Mutating an antibody Fv against a bacterial monooxygenase

The site on the antibiotic biosynthesis monooxygenase from an Acidobacteriota bacterium posed a mixed chemical problem. Its largely helical surface sets nonpolar side chains beside acidic ones, and covering the former risks stripping water from the latter.

Target sequence: MFIVLYRWRVNSNLEQQFIENWLARTTYFLEKYDSLGSRLHRGSDGIWYSYAQWKSAEQREEAFESELNKISEARQKMQEAIEESLPEIQLETVSDFLILP

Starting Fv: VH: QVQLQESGPGLVKPSETLSLTCTVSGYSSSSLYTDGWIRQPPGKGLEWIGSIFSNGIAFYNPSLKTRVTISVDTSKNQFSLKLSSVTAADTAVYYCARISLLNMIRRDEDSEPSDIWGQGTMVTVSS VL: QSALTQPPSASGSPGQSVTISCTGTSSDIGNYYGVSWYQQHPGKAPKLMIYEVSKRPSGVPDRFSGSKSGNTASLTVSGLQAEDEADYYCSSQGRYIRLVFGGGTKLTVL

Modelled complex:
Amino acid sequence: MFIVLYRWRVNSNLEQQFIENWLARTTYFLEKYDSLGSRLHRGSDGIWYSYAQWKSAEQREEAFESELNKISEARQKMQEAIEESLPEIQLETVSDFLILP
Amino acid sequence: QVQLQESGPGLVKPSETLSLTCTVSGYSSSSLYTDGWIRQPPGKGLEWIGSIFSNGIAFYNPSLKTRVTISVDTSKNQFSLKLSSVTAADTAVYYCARISLLNMIRRDEDSEPSDIWGQGTMVTVSS
Amino acid sequence: QSALTQPPSASGSPGQSVTISCTGTSSDIGNYYGVSWYQQHPGKAPKLMIYEVSKRPSGVPDRFSGSKSGNTASLTVSGLQAEDEADYYCSSQGRYIRLVFGGGTKLTVL
């Protein structure tokens, strides 16, 4: 399993555009590449976070190469809403104790 | 106010492609949504076929995925359905709809979704 | 395929209350809030009555209410009126963006 935390500063006037295009990209990765899903969060520090799970780093690379050819508009419109992309953080799960509601 | 209207042939021969268009008129809501197709065989329930984002990304009911294409033409305010290799089982009323995404997005604002449905068009698959 | 199960029929007398169930799984109803209910009169398109489990759109009477417990959502129609006689469908847009409907319940007002 390959886990990535993405971090962005988002233009407050374009939050709806950011969310819509993030959702469209996430849907594409679920449908075409069987990604393990993701969650989008608005942090209290003003940073937006996306926790994403993939089967492997190779799967994610293949999905992003396909994105360049197939859904470049959604990527572009999401990027238009981003003021700053912070470095991604790769995560290793050490213990899983989440309780689903 | 947004309105949706289905158009296309009411009769399609077996093995051919069913093709429908939905025309969107009026002002678009600022709500998050997708445009999609739902069908209802005579005397039976509703079945979601698929939906499309404004940027052209489509997603489909897995049971129909191999036979369905949904497309959008923003210059004409239209979106379309093509369902290939039809049989009598594809006889139904076909609705186009604008489907709210508010159920998937946590919001602090007091807003409500407005799903908008066309009036439906009957498509019969018969030789 | 329908992933949501509804009773095929329900009935009540004018002024009574009727509850219609919609049973799914943890992936659609149990863990998520994307549950909606639609009313459909014969020959008409479906009308949204309940969204987000229990919220009513403007113009829907408060005698229509929704809830869920576990993997089962419920629509309650109180103070039944003749015009409430219709088909009722639940839907879910849970973890997956895909829309899933129940099989429908025909509500008869006696």
């Amino acid at each position: 399993m390959f886990i990535v935390l993405y971090r962005w500063r988002v233009n407050s006037n374009l939050e709806q555009q950011f969310i819509e295009n993030w959702l469209a990209r996430t849907t594409y990765f679920l449908e075409k590449y069987d990604s393990l899903g993701s969650r989008l969060h608005r942090g209290s520090d003003g940073i937006w976070y996306s926790y994403a799970q993939w089967k492997s780093a190779e799967q994610r690379e293949e999905a992003f190469e396909s994105e360049l050819n197939k859904i470049s508009e959604a990527r572009q419109k999401m990027q238009e809403a981003i003021e700053e992309s912070l470095p991604e953080i790769q995560l290793e799960t050490v213990s899983d104790f989440l309780i689903l509601p | 106010q947004v309105q949706l209207q289905e158009s296309g042939p009411g009769l399609v021969k077996p093995s051919e492609t069913l093709s429908l268009t939905c025309t969107v008129s009026g002002y678009s809501s600022s709500s998050l949504y997708t445009d999609g197709w739902i069908r209802q065989p005579p005397g039976k329930g509703l079945e979601w076929i698929g939906s499309i984002f404004s940027n052209g990304i489509a997603f489909y009911n897995p049971s129909l995925k191999t036979r369905v294409t949904i497309s959008v033409d923003t210059s004409k305010n239209q979106f379309s359905l093509k369902l290939s290799s039809v049989t009598a089982a594809d006889t139904a009323v076909y609705y186009c709809a604008r489907i709210s995404l508010l159920n998937m997005i946590r919001r602090d604002e007091d807003s409500e979704p407005s799903d908008i449905w066309g009036q439906g068009t009957m498509v019969t698959v018969s030789s | 395929q329908s992933a949501l199960t509804q009773p095929p029929s329900a009935s009540g007398s004018p002024g009574q209350s009727v509850t219609i169930s919609c049973t799914g799984t943890s992936s659609d109803i149990g863990n998520y809030y994307g549950v909606s209910w639609y009313q459909q009169h014969p020959g008409k398109a479906p009308k949204l009555m309940i969204y987000e489990v229990s919220k009513r759109p403007s113009g829907v009477p408060d005698r229509f209410s929704g809830s869920k417990s576990g993997n089962t959502a419920s629509l309650t129609v109180s103070g039944l009126q003749a015009e409430d006689e219709a088909d009722y469908y639940c839907s879910s847009q849970g973890r997956y963006i895909r829309l899933v409907f129940g099989g429908g319940t025909k509500l008869t007002v006696l």

HC and LC denote the binder's heavy and light chains, each numbered sequentially rather than by an antibody scheme. Every structure and binding outcome here came from computation, not experiment.

In the presence of HC Ile105→Glu, predicted binding appeared diminished relative to the start. The CDR-H3 isoleucine had rested against target Ile19, and the mutant could not be placed reliably. A carboxylate probably made a poor partner for that hydrocarbon side chain.

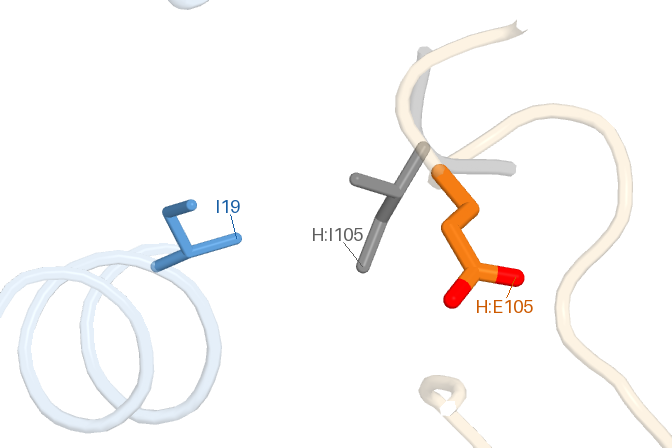
HC Ile105→Glu beside target Ile19, with the old side chain gray, the new one orange and the target blue. Here and below, any dashes link polar atoms that lie close in one sampled model; some don't hold up in repeat predictions, and the text doesn't count them.

For HC Asn55→Glu/LC Asn31→Gln, the direction of predicted binding was downward. HC Asn55 had grazed target Asn21, Ala24, Glu73 and Ala74, and LC Asn31 had grazed target Leu100 and Pro101. No dependable complex emerged. Repulsion from target Glu73 was plausible, though neither mutation was tested alone.

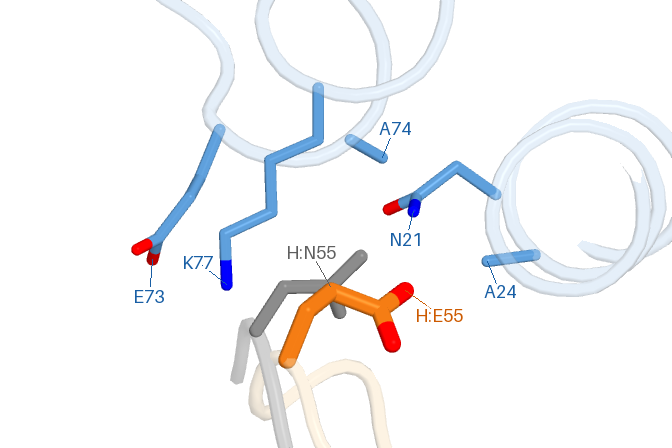
HC Asn55→Glu with target Asn21, Ala24, Glu73 and Ala74.

Predicted affinity after HC Phe53→Asp/LC Ile97→Pro was reduced. The CDR-H2 ring had covered target Leu23, Ala24 and Thr27, whereas LC Ile97 only brushed Thr27. The mutant's placement was uncertain. Losing that nonpolar cover seemed the likelier cause, although proline might also have distorted CDR-L3.

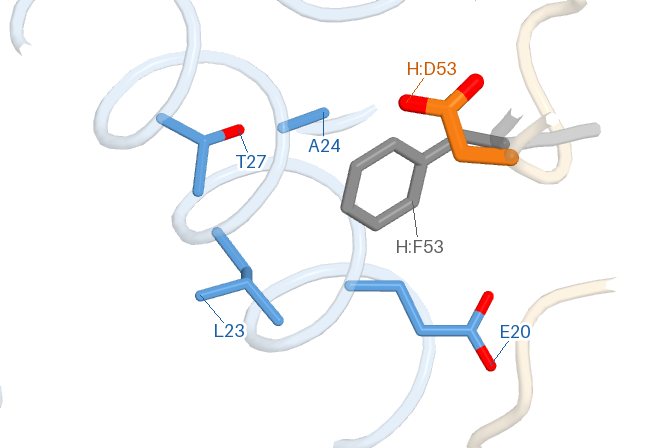
HC Phe53→Asp with target Leu23, Ala24 and Thr27.

With HC Asn55→Tyr/HC Phe59→Thr, the complex was predicted to be about as stable as before, and the start remained the running best. The tyrosine hydrogen-bonded to target Asn21 and lay against Ala24, Ile71, Glu73 and Ala74. The threonine kept phenylalanine's contact with target Glu31 but lost Thr27, so a gain and a loss may have cancelled.

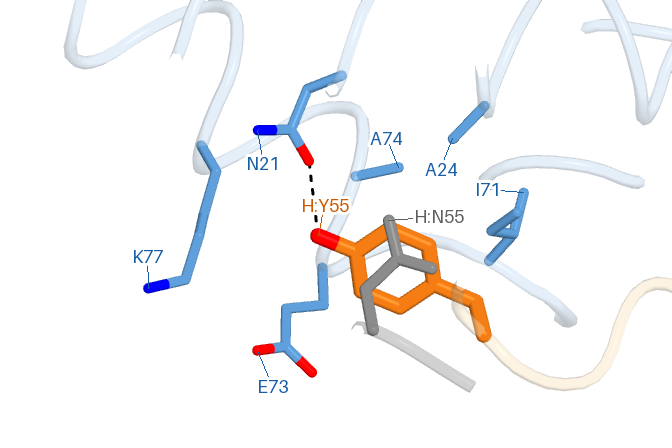
HC Asn55→Tyr with target Asn21, Ala24, Ile71, Glu73 and Ala74.

In the presence of LC Tyr96→Gly/LC Ile97→Leu, modelled binding appeared enhanced, and this design became the running best. The tyrosine had made no lasting contact, while glycine lightly touched target Thr27, Leu30 and Glu31. Leucine, like isoleucine, only skimmed Thr27. These faint contacts explained little; perhaps CDR-L3 settled more easily without the ring.

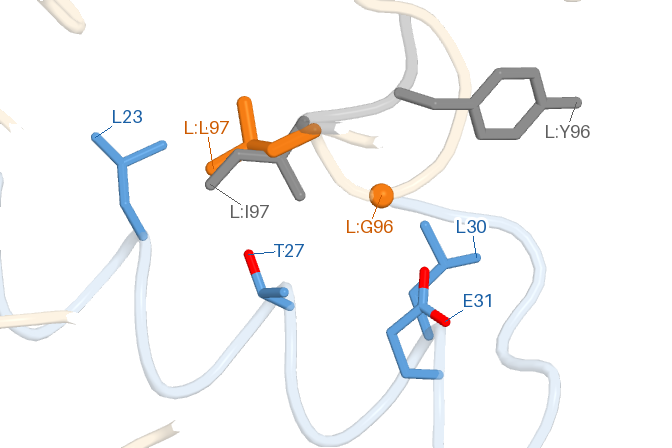
LC Tyr96→Gly/LC Ile97→Leu with target Leu23, Thr27, Leu30 and Glu31.

For HC Ile57→Pro/LC Arg95→His, predicted binding moved in neither direction, and the pair was not kept. Proline retained contact with target Ala24 and Ile71 and added Tyr28, while histidine lost arginine's slight touch on target Leu30 and Glu31. HC Lys65 gained a salt bridge to target Glu31 as HC Ser54 lost its hydrogen bond to target Glu20, apparently an even trade.

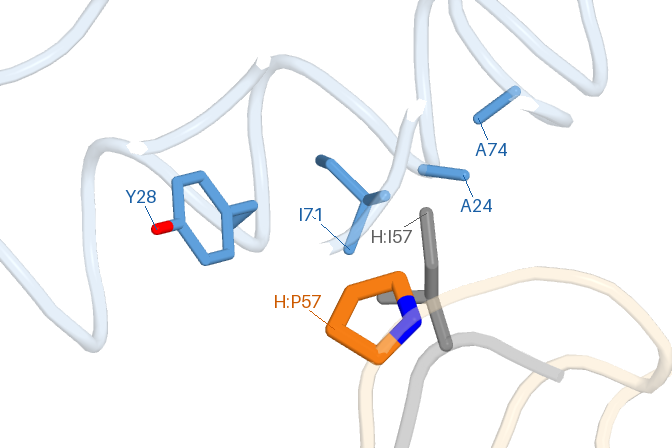
HC Ile57→Pro with target Ala24, Tyr28 and Ile71.

Computed affinity after HC Ser54→Lys/HC Ile57→Glu/LC Arg98→Asn was greatly reduced. The replaced residues had supplied, respectively, a hydrogen bond to target Glu20, packing against Ala24 and Ile71, and a salt bridge to Glu31. With no trustworthy structure and several changes at once, the damage could not be apportioned.

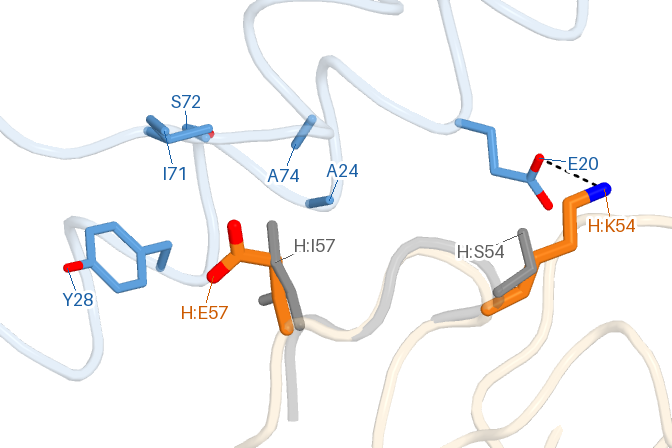
HC Ser54→Lys/HC Ile57→Glu with target Glu20, Ala24, Tyr28 and Ile71.

Once the binder acquired HC Ser31→Asn/LC Tyr32→Pro/LC Arg98→Pro, the complex was expected to be far less stable. HC Ser31 had only grazed target Gln16 and Glu20, and LC Tyr32 had no persistent contact, but LC Arg98 had paired with target Glu31. The mutant found no convincing fit, possibly through the lost charge or through prolines straining the loops.

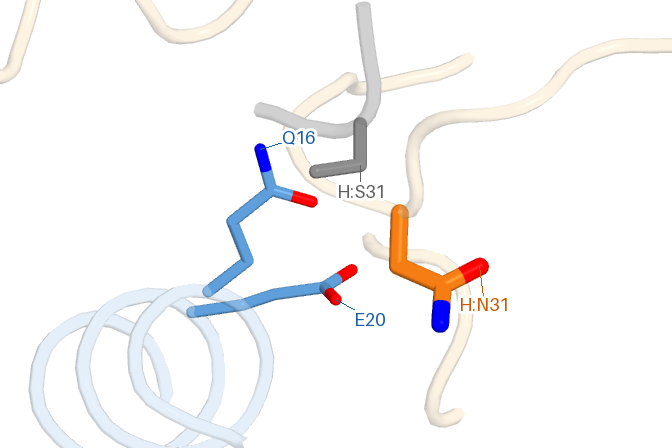
HC Ser31→Asn with target Gln16 and Glu20.

In the presence of HC Leu32→Phe, predicted binding appeared enhanced, and the mutation was carried forward. This CDR-H1 leucine had lain against target Ile19 and Glu20. Phenylalanine kept both, reached Gln16 and added a backbone hydrogen bond to Glu20. Broader coverage of the helix apparently outweighed losing the HC Ser54 hydrogen bond to target Glu20 and the HC Ile57 contact with target Ile71.

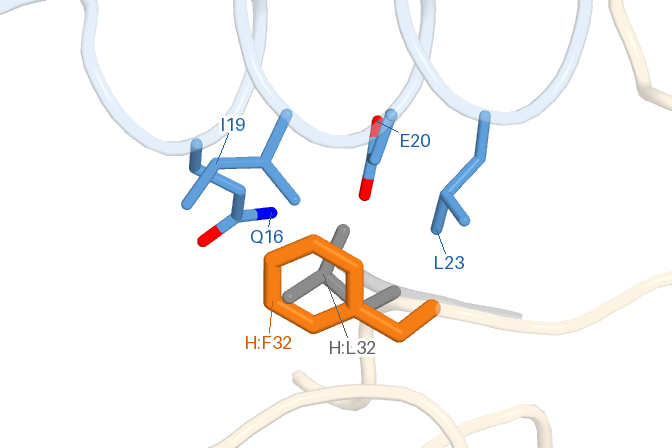
HC Leu32→Phe with target Gln16, Ile19 and Glu20.

For HC Ser31→Asp/LC Leu97→Tyr, the predicted direction was steeply downward. In the running best, the serine hydrogen-bonded to target Gln16 and the leucine brushed target Thr27. The new binding mode was unresolved. Aspartate may have been repelled by target Glu20, or tyrosine may have crowded the interface.

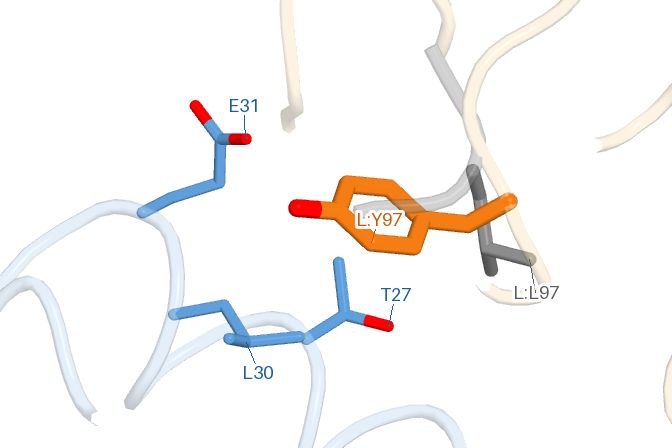
LC Leu97→Tyr with target Thr27, Leu30 and Glu31.

Predicted affinity after LC Asn31→Pro was essentially unchanged, so the running best stood. Contact at this CDR-L1 position shifted from target Leu100 to Pro101. Amid other packing shifts, HC Lys65 replaced LC Arg98 as the salt-bridge partner of target Glu31, suggesting that either cation could serve.

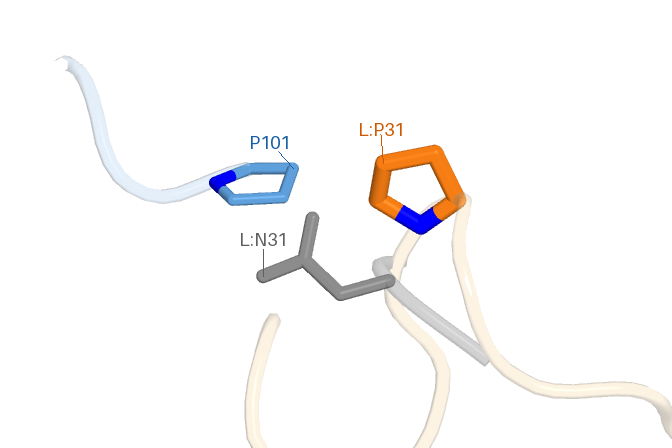
LC Asn31→Pro near target Pro101, with the old binder laid onto the new pose.

With HC Phe32→Tyr, the modelled complex was about as stable as before, and phenylalanine stayed. Tyrosine made the same contacts with target Gln16, Ile19 and Glu20, including the backbone hydrogen bond, so its hydroxyl seemed to add little. Elsewhere, HC Lys65 paired with target Glu31 and HC Asn55 lost its packing against target Ala74.

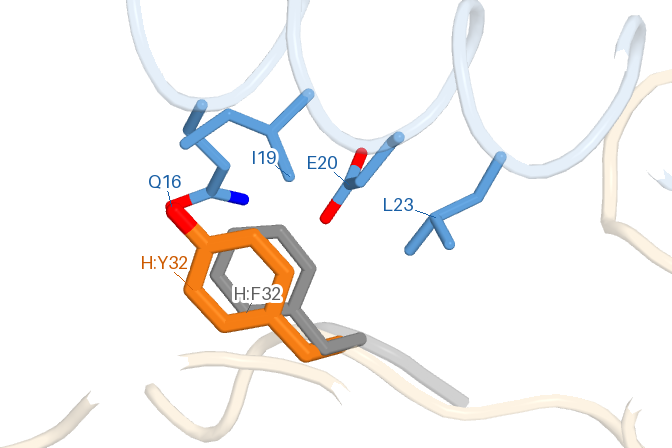
HC Phe32→Tyr with target Gln16, Ile19 and Glu20.

In the presence of HC Ser31→Phe/HC Phe32→Leu/LC Gln93→Arg, predicted binding appeared greatly enhanced, giving a new running best. HC Phe31 lay against target Gln16 without serine's hydrogen bond, and the restored HC Leu32 kept only packing against target Glu20. LC position 93 made no steady contact before or after. However, HC Ile57 regained target Ile71, and LC Arg95 settled against target Leu30 and hydrogen-bonded to its backbone. The benefit may have been partly indirect, and no single mutation could be credited.

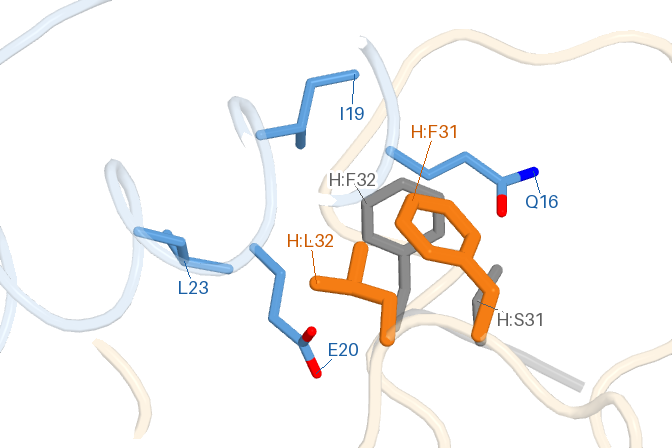
HC Ser31→Phe/HC Phe32→Leu with target Gln16, Ile19 and Glu20.

For LC Arg95→Gln, computed binding turned sharply downward. Arginine had held target Leu30 through packing and the backbone hydrogen bond, and had formed a salt bridge with target Asp34. Glutamine merely grazed Leu30, and LC Leu97 lost its contact with target Leu23. This lone mutation suggested that arginine's reach and charge anchored CDR-L3.

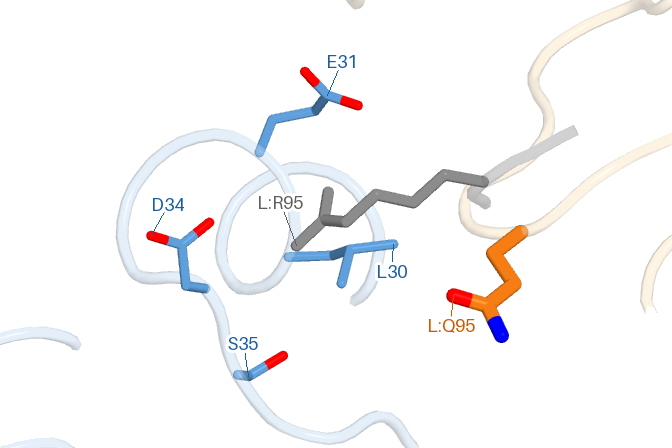
LC Arg95→Gln with target Leu30, Glu31, Asp34 and Ser35.

Predicted affinity after HC Leu32→Asp/HC Ser54→Ala/LC Leu97→Arg was severely reduced. HC Leu32 had rested on target Glu20, which HC Ser54 only brushed, and LC Leu97 had met target Leu23. No reliable arrangement was found. An acid beside a glutamate and a charge beside a leucine were both plausible liabilities.

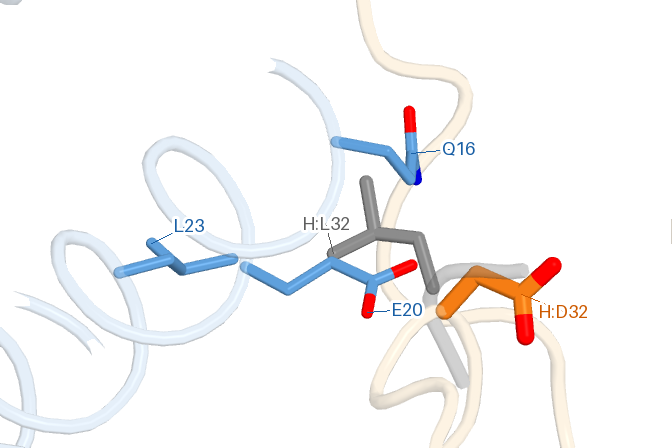
HC Leu32→Asp with target Gln16, Glu20 and Leu23.

Once the binder acquired HC Ile57→Met/LC Arg95→Leu/LC Arg98→Glu, the complex was expected to be much less stable. The isoleucine had covered target Ala24, Tyr28 and Ile71, and the arginines had paired with target Asp34 and Glu31. The mutant's position remained doubtful. Removing one positive charge and reversing another probably hurt, while methionine's effect could not be separated.

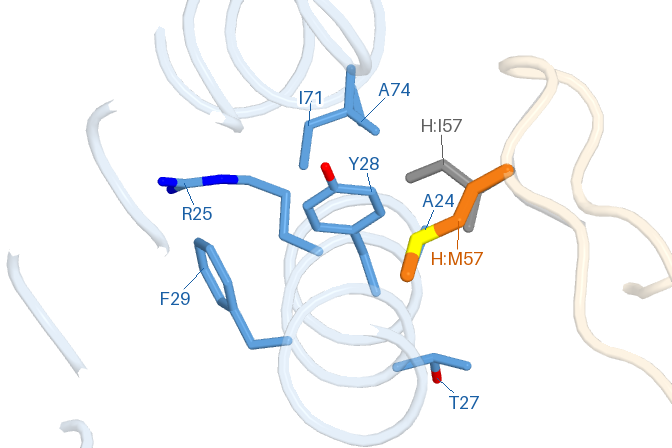
HC Ile57→Met with target Ala24, Tyr28 and Ile71, the variant laid onto the earlier design's pose.

The best design overall carried HC Ser31→Phe/LC Gln93→Arg/LC Tyr96→Gly/LC Ile97→Leu. It was predicted to bind far better than the start, with a confidently modelled interface.

Final Fv: VH: QVQLQESGPGLVKPSETLSLTCTVSGYSSSFLYTDGWIRQPPGKGLEWIGSIFSNGIAFYNPSLKTRVTISVDTSKNQFSLKLSSVTAADTAVYYCARISLLNMIRRDEDSEPSDIWGQGTMVTVSS VL: QSALTQPPSASGSPGQSVTISCTGTSSDIGNYYGVSWYQQHPGKAPKLMIYEVSKRPSGVPDRFSGSKSGNTASLTVSGLQAEDEADYYCSSRGRGLRLVFGGGTKLTVL

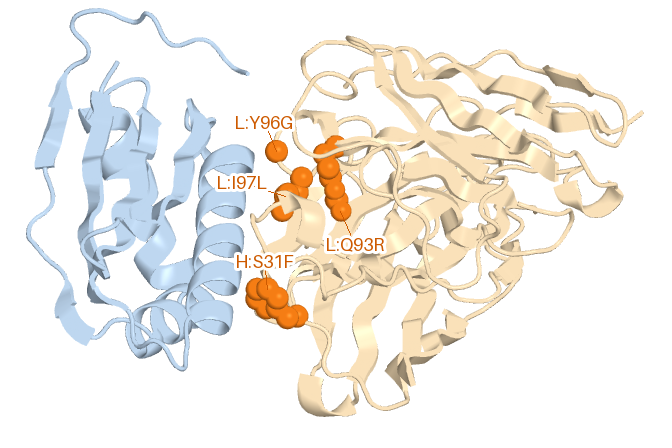
The whole final complex, with the target pale blue, the binder pale orange and side chains that differ from the start as orange spheres.

The predictions favored nonpolar cover for the target's helices and positive charge beside its Glu31 and Asp34. Aromatic HC Phe53 and Phe59, with aliphatic HC Ile57 and LC Leu97, covered the patch of target Leu23, Ala24, Thr27, Tyr28 and Ile71, while polar HC Asn55 hydrogen-bonded to target Asn21. Near target Gln16 and Glu20, HC position 32 suited leucine or an aromatic ring. LC Arg95, facing target Asp34, had the clearest individual support, and LC Arg98 supplied the partner for target Glu31. HC Phe31 and LC Arg93, Gly96 and Leu97 were favored only within combinations. The predictions argued against removing the salt-bridging arginines, putting charge on the nonpolar patch, or adding interface acids: every design that introduced aspartate or glutamate fared worse, although only HC Ile105→Glu tested this alone.